# Side-chain changes in a nanobody directed at a barstar-domain protein

The target is a *Streptomyces* protein containing a barstar (barnase inhibitor) domain, and the sequence may represent only one domain. The site spans its N-terminal loop and helix, neighbouring strands and C-terminal loop.

Target sequence: MSDGTLAEVLGEGGWVHIELDLSGVVAKPGFMDRCARALTLPDYFGRNWDALADCLTDLSWAPPVRGRLVVITGWQEFARSVPHDWGMAQDVFAEAVDHWRGTETEFQVVLALGGSS

Starting nanobody: QVQLQESGGGLVQAGGSLRLSCAASGRTDSIYISGWFRQAPGTEREFVAAIFWSGGSTYYADSVKGRFTISIDKAKNTVYLQMNSLKPEDTAVYYCAALAFESGANPEEYWGQGTQVTVSS

Predicted structure:
Amino acid sequence: MSDGTLAEVLGEGGWVHIELDLSGVVAKPGFMDRCARALTLPDYFGRNWDALADCLTDLSWAPPVRGRLVVITGWQEFARSVPHDWGMAQDVFAEAVDHWRGTETEFQVVLALGGSS
Amino acid sequence: QVQLQESGGGLVQAGGSLRLSCAASGRTDSIYISGWFRQAPGTEREFVAAIFWSGGSTYYADSVKGRFTISIDKAKNTVYLQMNSLKPEDTAVYYCAALAFESGANPEEYWGQGTQVTVSS
Repeated sequence: MSDGTLAEVLGEGGWVHIELDLSGVVAKPGFMDRCARALTLPDYFGRNWDALADCLTDLSWAPPVRGRLVVITGWQEFARSVPHDWGMAQDVFAEAVDHWRGTETEFQVVLALGGSS
Repeated sequence: QVQLQESGGGLVQAGGSLRLSCAASGRTDSIYISGWFRQAPGTEREFVAAIFWSGGSTYYADSVKGRFTISIDKAKNTVYLQMNSLKPEDTAVYYCAALAFESGANPEEYWGQGTQVTVSS
């Protein structure tokens, strides 16, 4: 029951796993809907890049955790369909990672390379 | 698949230093966290240190804080453990581990074969 694996270290260390499933998403509105659901964004979320950046660097409405690992799956179709919006999404997530680095509430993002939804 | 190969172990006197390396190959673009564990004879494997490949956040076991430093060179796909102020209690086989997302949202955990570190008094 000890910290014999990295997965156990993260879980016992207070990290939560959040799946952002973008399967079937081909445009910005669908992306924003998936973000709102996966990250439990508040009702006042404006569904634009600035609003998403503000939400991800605030997180005050969510219960406190040591860290959040956002695993993005099924993203390749969105990236191909709207590459400029995909660039914006990556920039917003990178800003969030940077904002929380070294704090007691960390934020990490991973792009899953394979798999299907 | 990810393959991990440790190196840099050996015999060192107490108070000395060693640097362990863990070279990753295969689907290294799927790795998001790497770490080191160690196991001495007759004990359970214990966590030593971990580092995120993105952002570089680090974690250490209390027993090694201030003495060990984990780092990463992403260009070489290699994770390092700098071990300073070594004590006989640090004697163990050190294992490199990595978590990777190769299929969906469930990570796979990979391990190296281990490298022996022996600290003499």

Every structure and binding outcome here is computed, and none is measured. Numbering runs sequentially along each chain. All changes are in the binder, and each variant is built on and compared with the incumbent, the best design so far.

## Phenylalanine 52 to tryptophan, leucine 99 to tyrosine

With these changes, predicted binding gets worse. Both larger rings reach target Leu10, while binder Ile33 loses it and binder Tyr59 loses its hydrogen bond to target Glu106. The added bulk may displace existing packing.

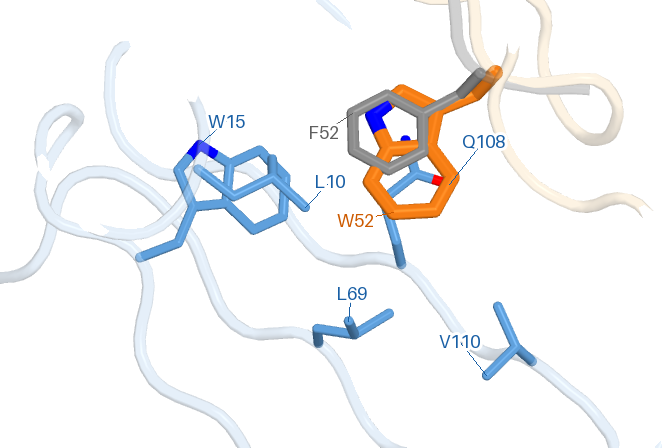
Phenylalanine 52 (gray) to tryptophan (orange), with target residues including Leu10 and Trp15 in blue. The close-ups each come from a single predicted structure, whose polar contacts are dashed; a bond that most other predictions lack is treated as absent in the text.

## Arginine 27 to lysine, tyrosine 59 to histidine

This pair is a probable wash in the predictions. Position 27 is peripheral. His59 keeps target Trp15 but gives up target Arg66 and the Glu106 hydrogen bond, suggesting that both are dispensable.

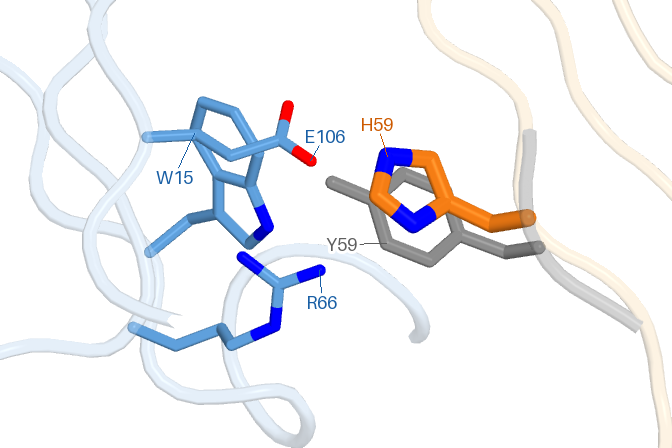
Tyrosine 59 to histidine, near target Trp15, Arg66 and Glu106.

## Glycine 104 to isoleucine, alanine 105 to serine

In this variant, the binder's modelled hold is weaker. Ala105 packs against target Glu19 and hydrogen-bonds through its backbone to target His17; Ser105 does neither, and Ile104 only grazes Glu19. Replacing flexible glycine may distort CDR3.

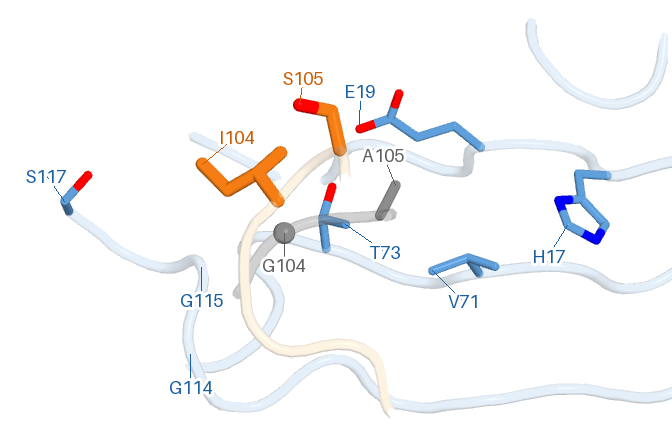
Glycine 104 to isoleucine and alanine 105 to serine, near target His17 and Glu19.

## Tyrosine 32 to valine, glycine 55 to histidine

The computed verdict is no real difference. Val32 retains target Leu69 and Val110, so this patch apparently needs no ring. Position 55 trades a backbone hydrogen bond to target Arg101 for packing against target Val97.

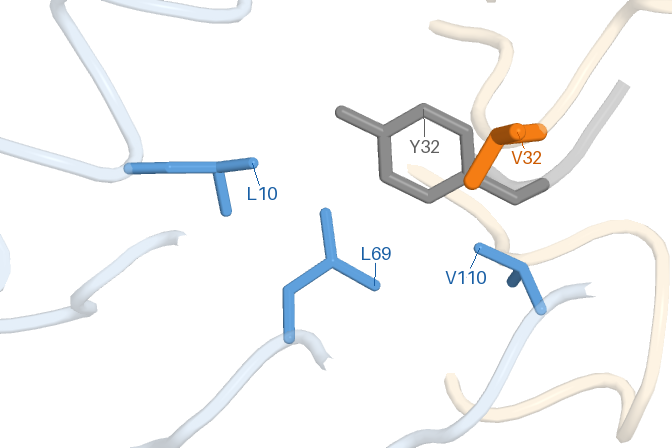
Tyrosine 32 to valine, near target Leu69 and Val110.

## Alanine 50 to serine, phenylalanine 101 to leucine

These changes appear neutral for predicted binding. Position 50 still only brushes target Leu6. Leu101 keeps target Val71 and Val110 while losing Leu69 and Ala112, suggesting that a smaller hydrophobic group suffices.

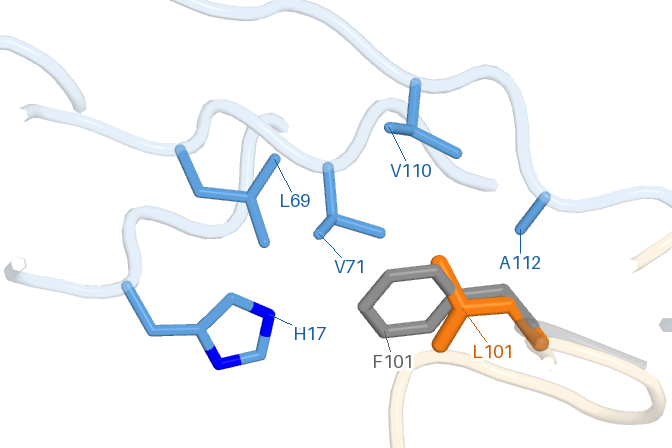
Phenylalanine 101 to leucine, near target Val71 and Val110.

## Glutamate 102 to aspartate, glycine 104 to lysine

The binder bearing these changes is expected to engage about as tightly as the incumbent. Both original residues lie at the interface's edge, and neither charged replacement finds a firm partner.

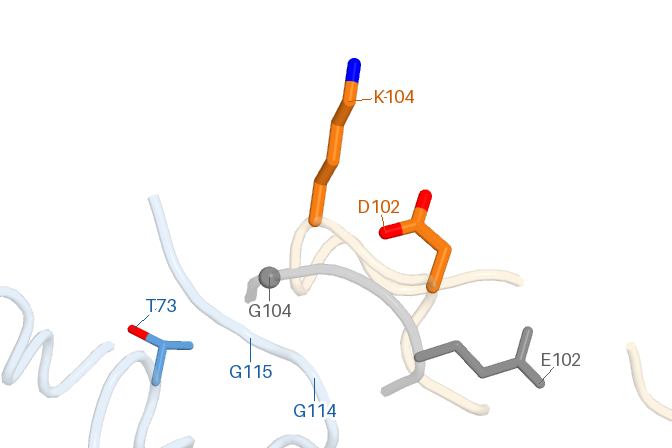
Glutamate 102 to aspartate and glycine 104 to lysine, near target Thr73, Gly114 and Gly115.

## Serine 57 to arginine, glutamate 109 to tryptophan

Here predicted binding gets far worse, and the binder cannot be placed reliably. In the incumbent, Ser57 hydrogen-bonds to target Glu106, and Glu109 to the backbone of target Leu6. Lost bonds or excess bulk at either position could be responsible.

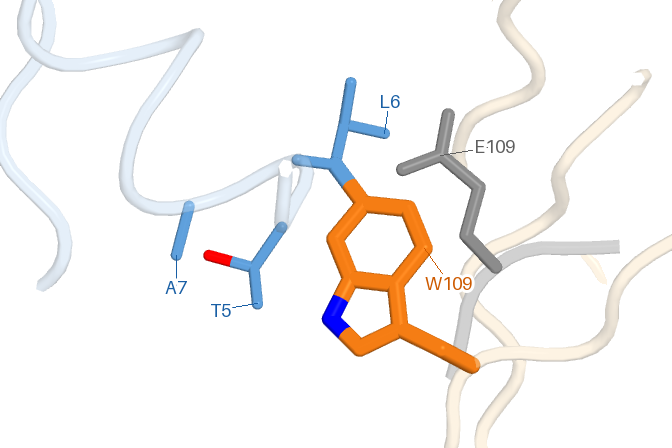
Glutamate 109 to tryptophan, with target Thr5, Leu6 and Ala7.

## Aspartate 29 to valine, tyrosine 32 to tryptophan

The modelled result is a probable draw. Trp32 adds target Glu12, Trp15 and His17 and a hydrogen bond to Gln108, while Val29 loosens from target Leu113. Losses elsewhere, including binder Phe101 against target Ala112, may offset the gains.

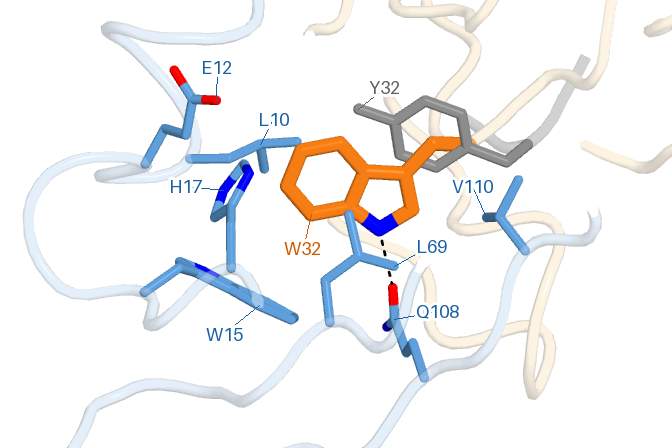
Tyrosine 32 to tryptophan, near target Glu12, Trp15, His17 and Gln108.

## Serine 57 to proline, alanine 105 to phenylalanine

This variant's predicted hold is stronger, and it becomes the incumbent. Phe105 gives up alanine's backbone hydrogen bond but spreads across target His17, Ile18, Glu19 and Val71. Pro57 packs against target Glu106 instead of hydrogen-bonding to it, and binder Ser54 gains a bond to target Gln108. Burial of the strand surface and a stiffer CDR2 may both contribute.

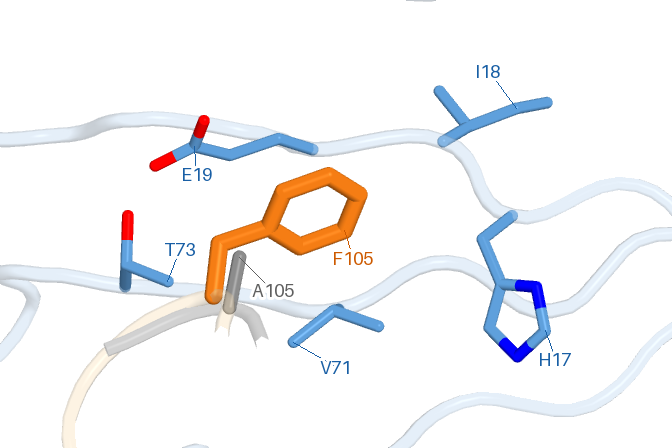
Alanine 105 to phenylalanine, near target His17, Ile18, Glu19 and Val71.

## Glycine 56 to alanine, phenylalanine 101 to tyrosine

The computed verdict is better, and both changes are carried forward. Ala56 rests against target Arg101, which glycine only skims, and its backbone hydrogen-bonds to target Gln108. Tyr101 leaves target Leu69 but hydrogen-bonds to target His17. Either new bond could help.

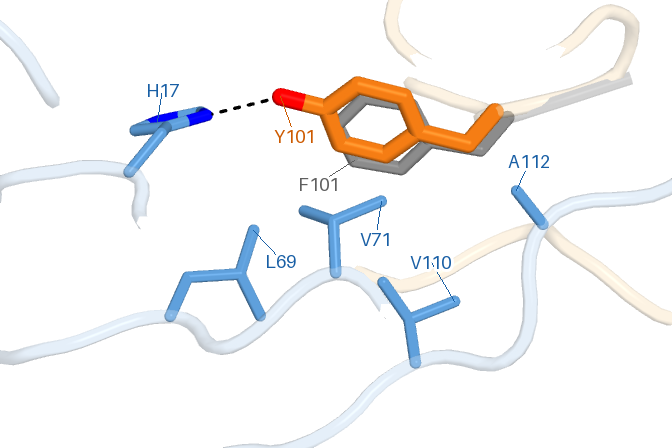
Phenylalanine 101 to tyrosine, near target His17, Val71 and Val110.

## Tyrosine 59 to leucine, leucine 99 to asparagine

This pair is a gain for predicted binding and joins the incumbent. Leu59 exchanges a hydrogen bond to target Trp15 for packing against target Leu10, a plausible hydrophobic match. Asn99 keeps target Leu6 but loses Ala7. Binder Tyr101 loses its bond to target His17, which therefore seems inessential.

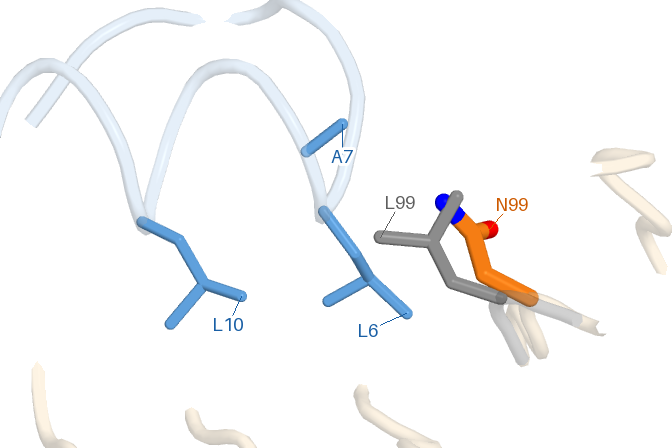
Leucine 99 to asparagine, near target Leu6, Ala7 and Leu10.

## Glycine 35 to asparagine, phenylalanine 105 to lysine

With these changes, modelled binding gets far worse, leaving no trustworthy arrangement of the complex. Lysine puts a charge where a ring covered target Ile18 and Val71, while Asn35 may crowd target Leu6. Their effects cannot be separated.

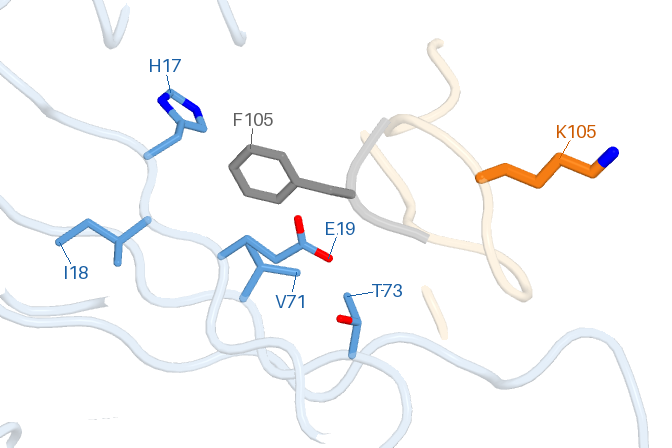
Phenylalanine 105 to lysine, overlaid on the incumbent's pose, near target Ile18 and Val71.

## Proline 57 to serine, tyrosine 101 to phenylalanine

These reversions are a probable impairment in the predictions. Ser57 hydrogen-bonds to target Glu106 and Gln108, but proline's packing against target Trp15 disappears, as does binder Ala56's bond to Gln108. Phe101 keeps tyrosine's contacts, which points tentatively to position 57.

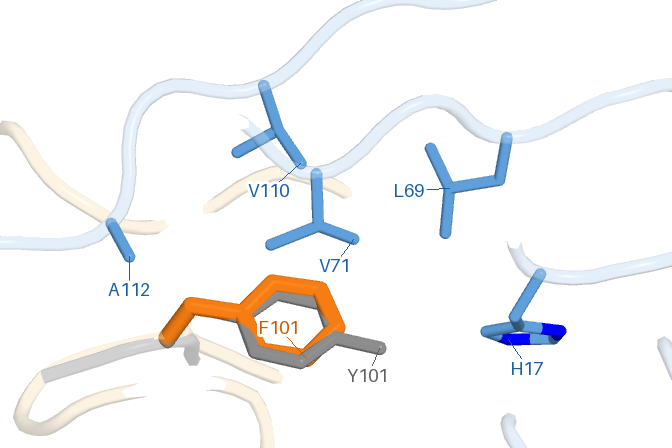
Tyrosine 101 to phenylalanine, near target Leu69, Val71 and Val110.

## Alanine 56 to serine, tyrosine 101 to valine

This variant's expected hold is essentially unchanged. Val101 still covers target Val71, Val110 and Ala112, and the backbone bond to target Leu113 passes to binder Glu102. Ser56 adds a hydrogen bond to target Arg101 without evident benefit.

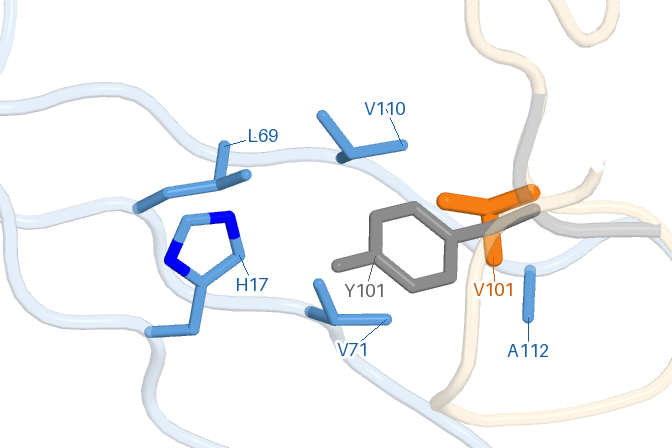
Tyrosine 101 to valine, near target Val71, Val110 and Ala112.

## Serine 30 to asparagine, phenylalanine 52 to leucine

The computed verdict is far worse. Asn30 retains target Leu113. Leu52 keeps target Leu10 and Trp15 but loses Gln108, as does binder Ala56. The ring may brace CDR2, although these modest losses do not fully explain so large a drop.

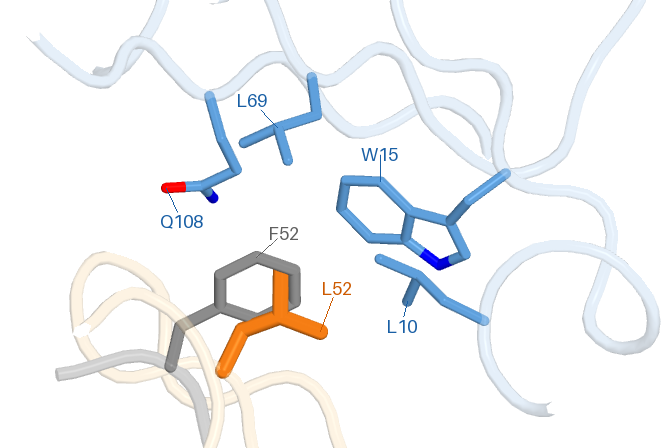
Phenylalanine 52 to leucine, near target Leu10, Trp15 and Gln108.

## Tyrosine 32 to phenylalanine, glycine 104 to leucine

This pair is a loss for predicted binding. Phe32 preserves packing against target Leu69 and Val110, and Leu104 remains marginal. Apart from binder Pro57 leaving target Gln108, the contacts offer little explanation.

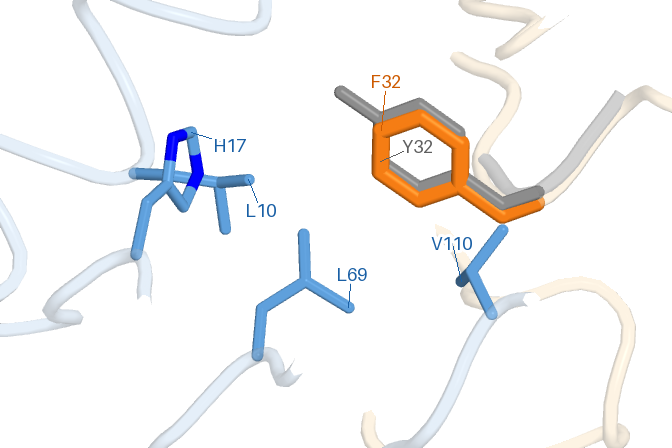
Tyrosine 32 to phenylalanine, near target Leu69 and Val110.

## Tyrosine 101 to phenylalanine, phenylalanine 105 to glycine

This binder is predicted to engage less tightly than the incumbent. Gly105 scarcely reaches the strand surface that the ring covered, and Phe101 lacks the backbone bond to target Leu113. The missing ring is a plausible cause, though it is not tested alone.

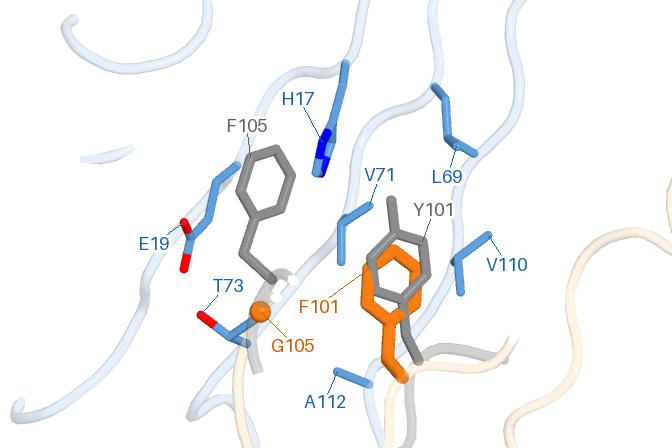
Tyrosine 101 to phenylalanine and phenylalanine 105 to glycine, near target His17, Glu19 and Val71.

## The resulting design

The best design carries Ala56, Pro57, Leu59, Asn99, Tyr101 and Phe105. Its predicted binding is far better than that of the starting nanobody, and its interface is modelled with confidence.

Final sequence: QVQLQESGGGLVQAGGSLRLSCAASGRTDSIYISGWFRQAPGTEREFVAAIFWSGAPTLYADSVKGRFTISIDKAKNTVYLQMNSLKPEDTAVYYCAANAYESGFNPEEYWGQGTQVTVSS

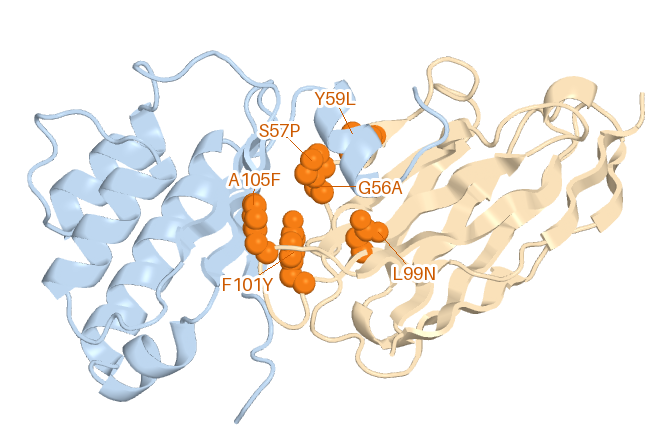
The final complex, with the target pale blue, the binder pale orange and changed side chains as orange spheres.

## What the target wants from a binder

Because changes come in pairs, preferences at single positions remain inferences. The predictions favor largely hydrophobic cover for the target's helix at Leu6, Val9 and Leu10, supplied by binder Ile33, Phe37, Phe47, Leu59 and Ala97.

On the strands, they favor phenylalanine at binder position 105, over target His17 to Glu19 and Val71, and at 52, against target Trp15 and Gln108. Nearby, they favor proline at 57, with binder Ser54 and the backbone of 56 hydrogen-bonding to target Gln108. Binder positions 32 and 101, which share target Val110, accept hydrophobic side chains from valine to aromatic rings.

The predictions disfavor variants with tryptophan or leucine at 52, glycine, serine or lysine at 105, or branched hydrophobic residues at 104. Arginine at 57 with tryptophan at 109 fares especially badly, as does asparagine at 35 with lysine at 105. Throughout, they appear to favor close fit over added bulk or extra hydrogen bonds alone.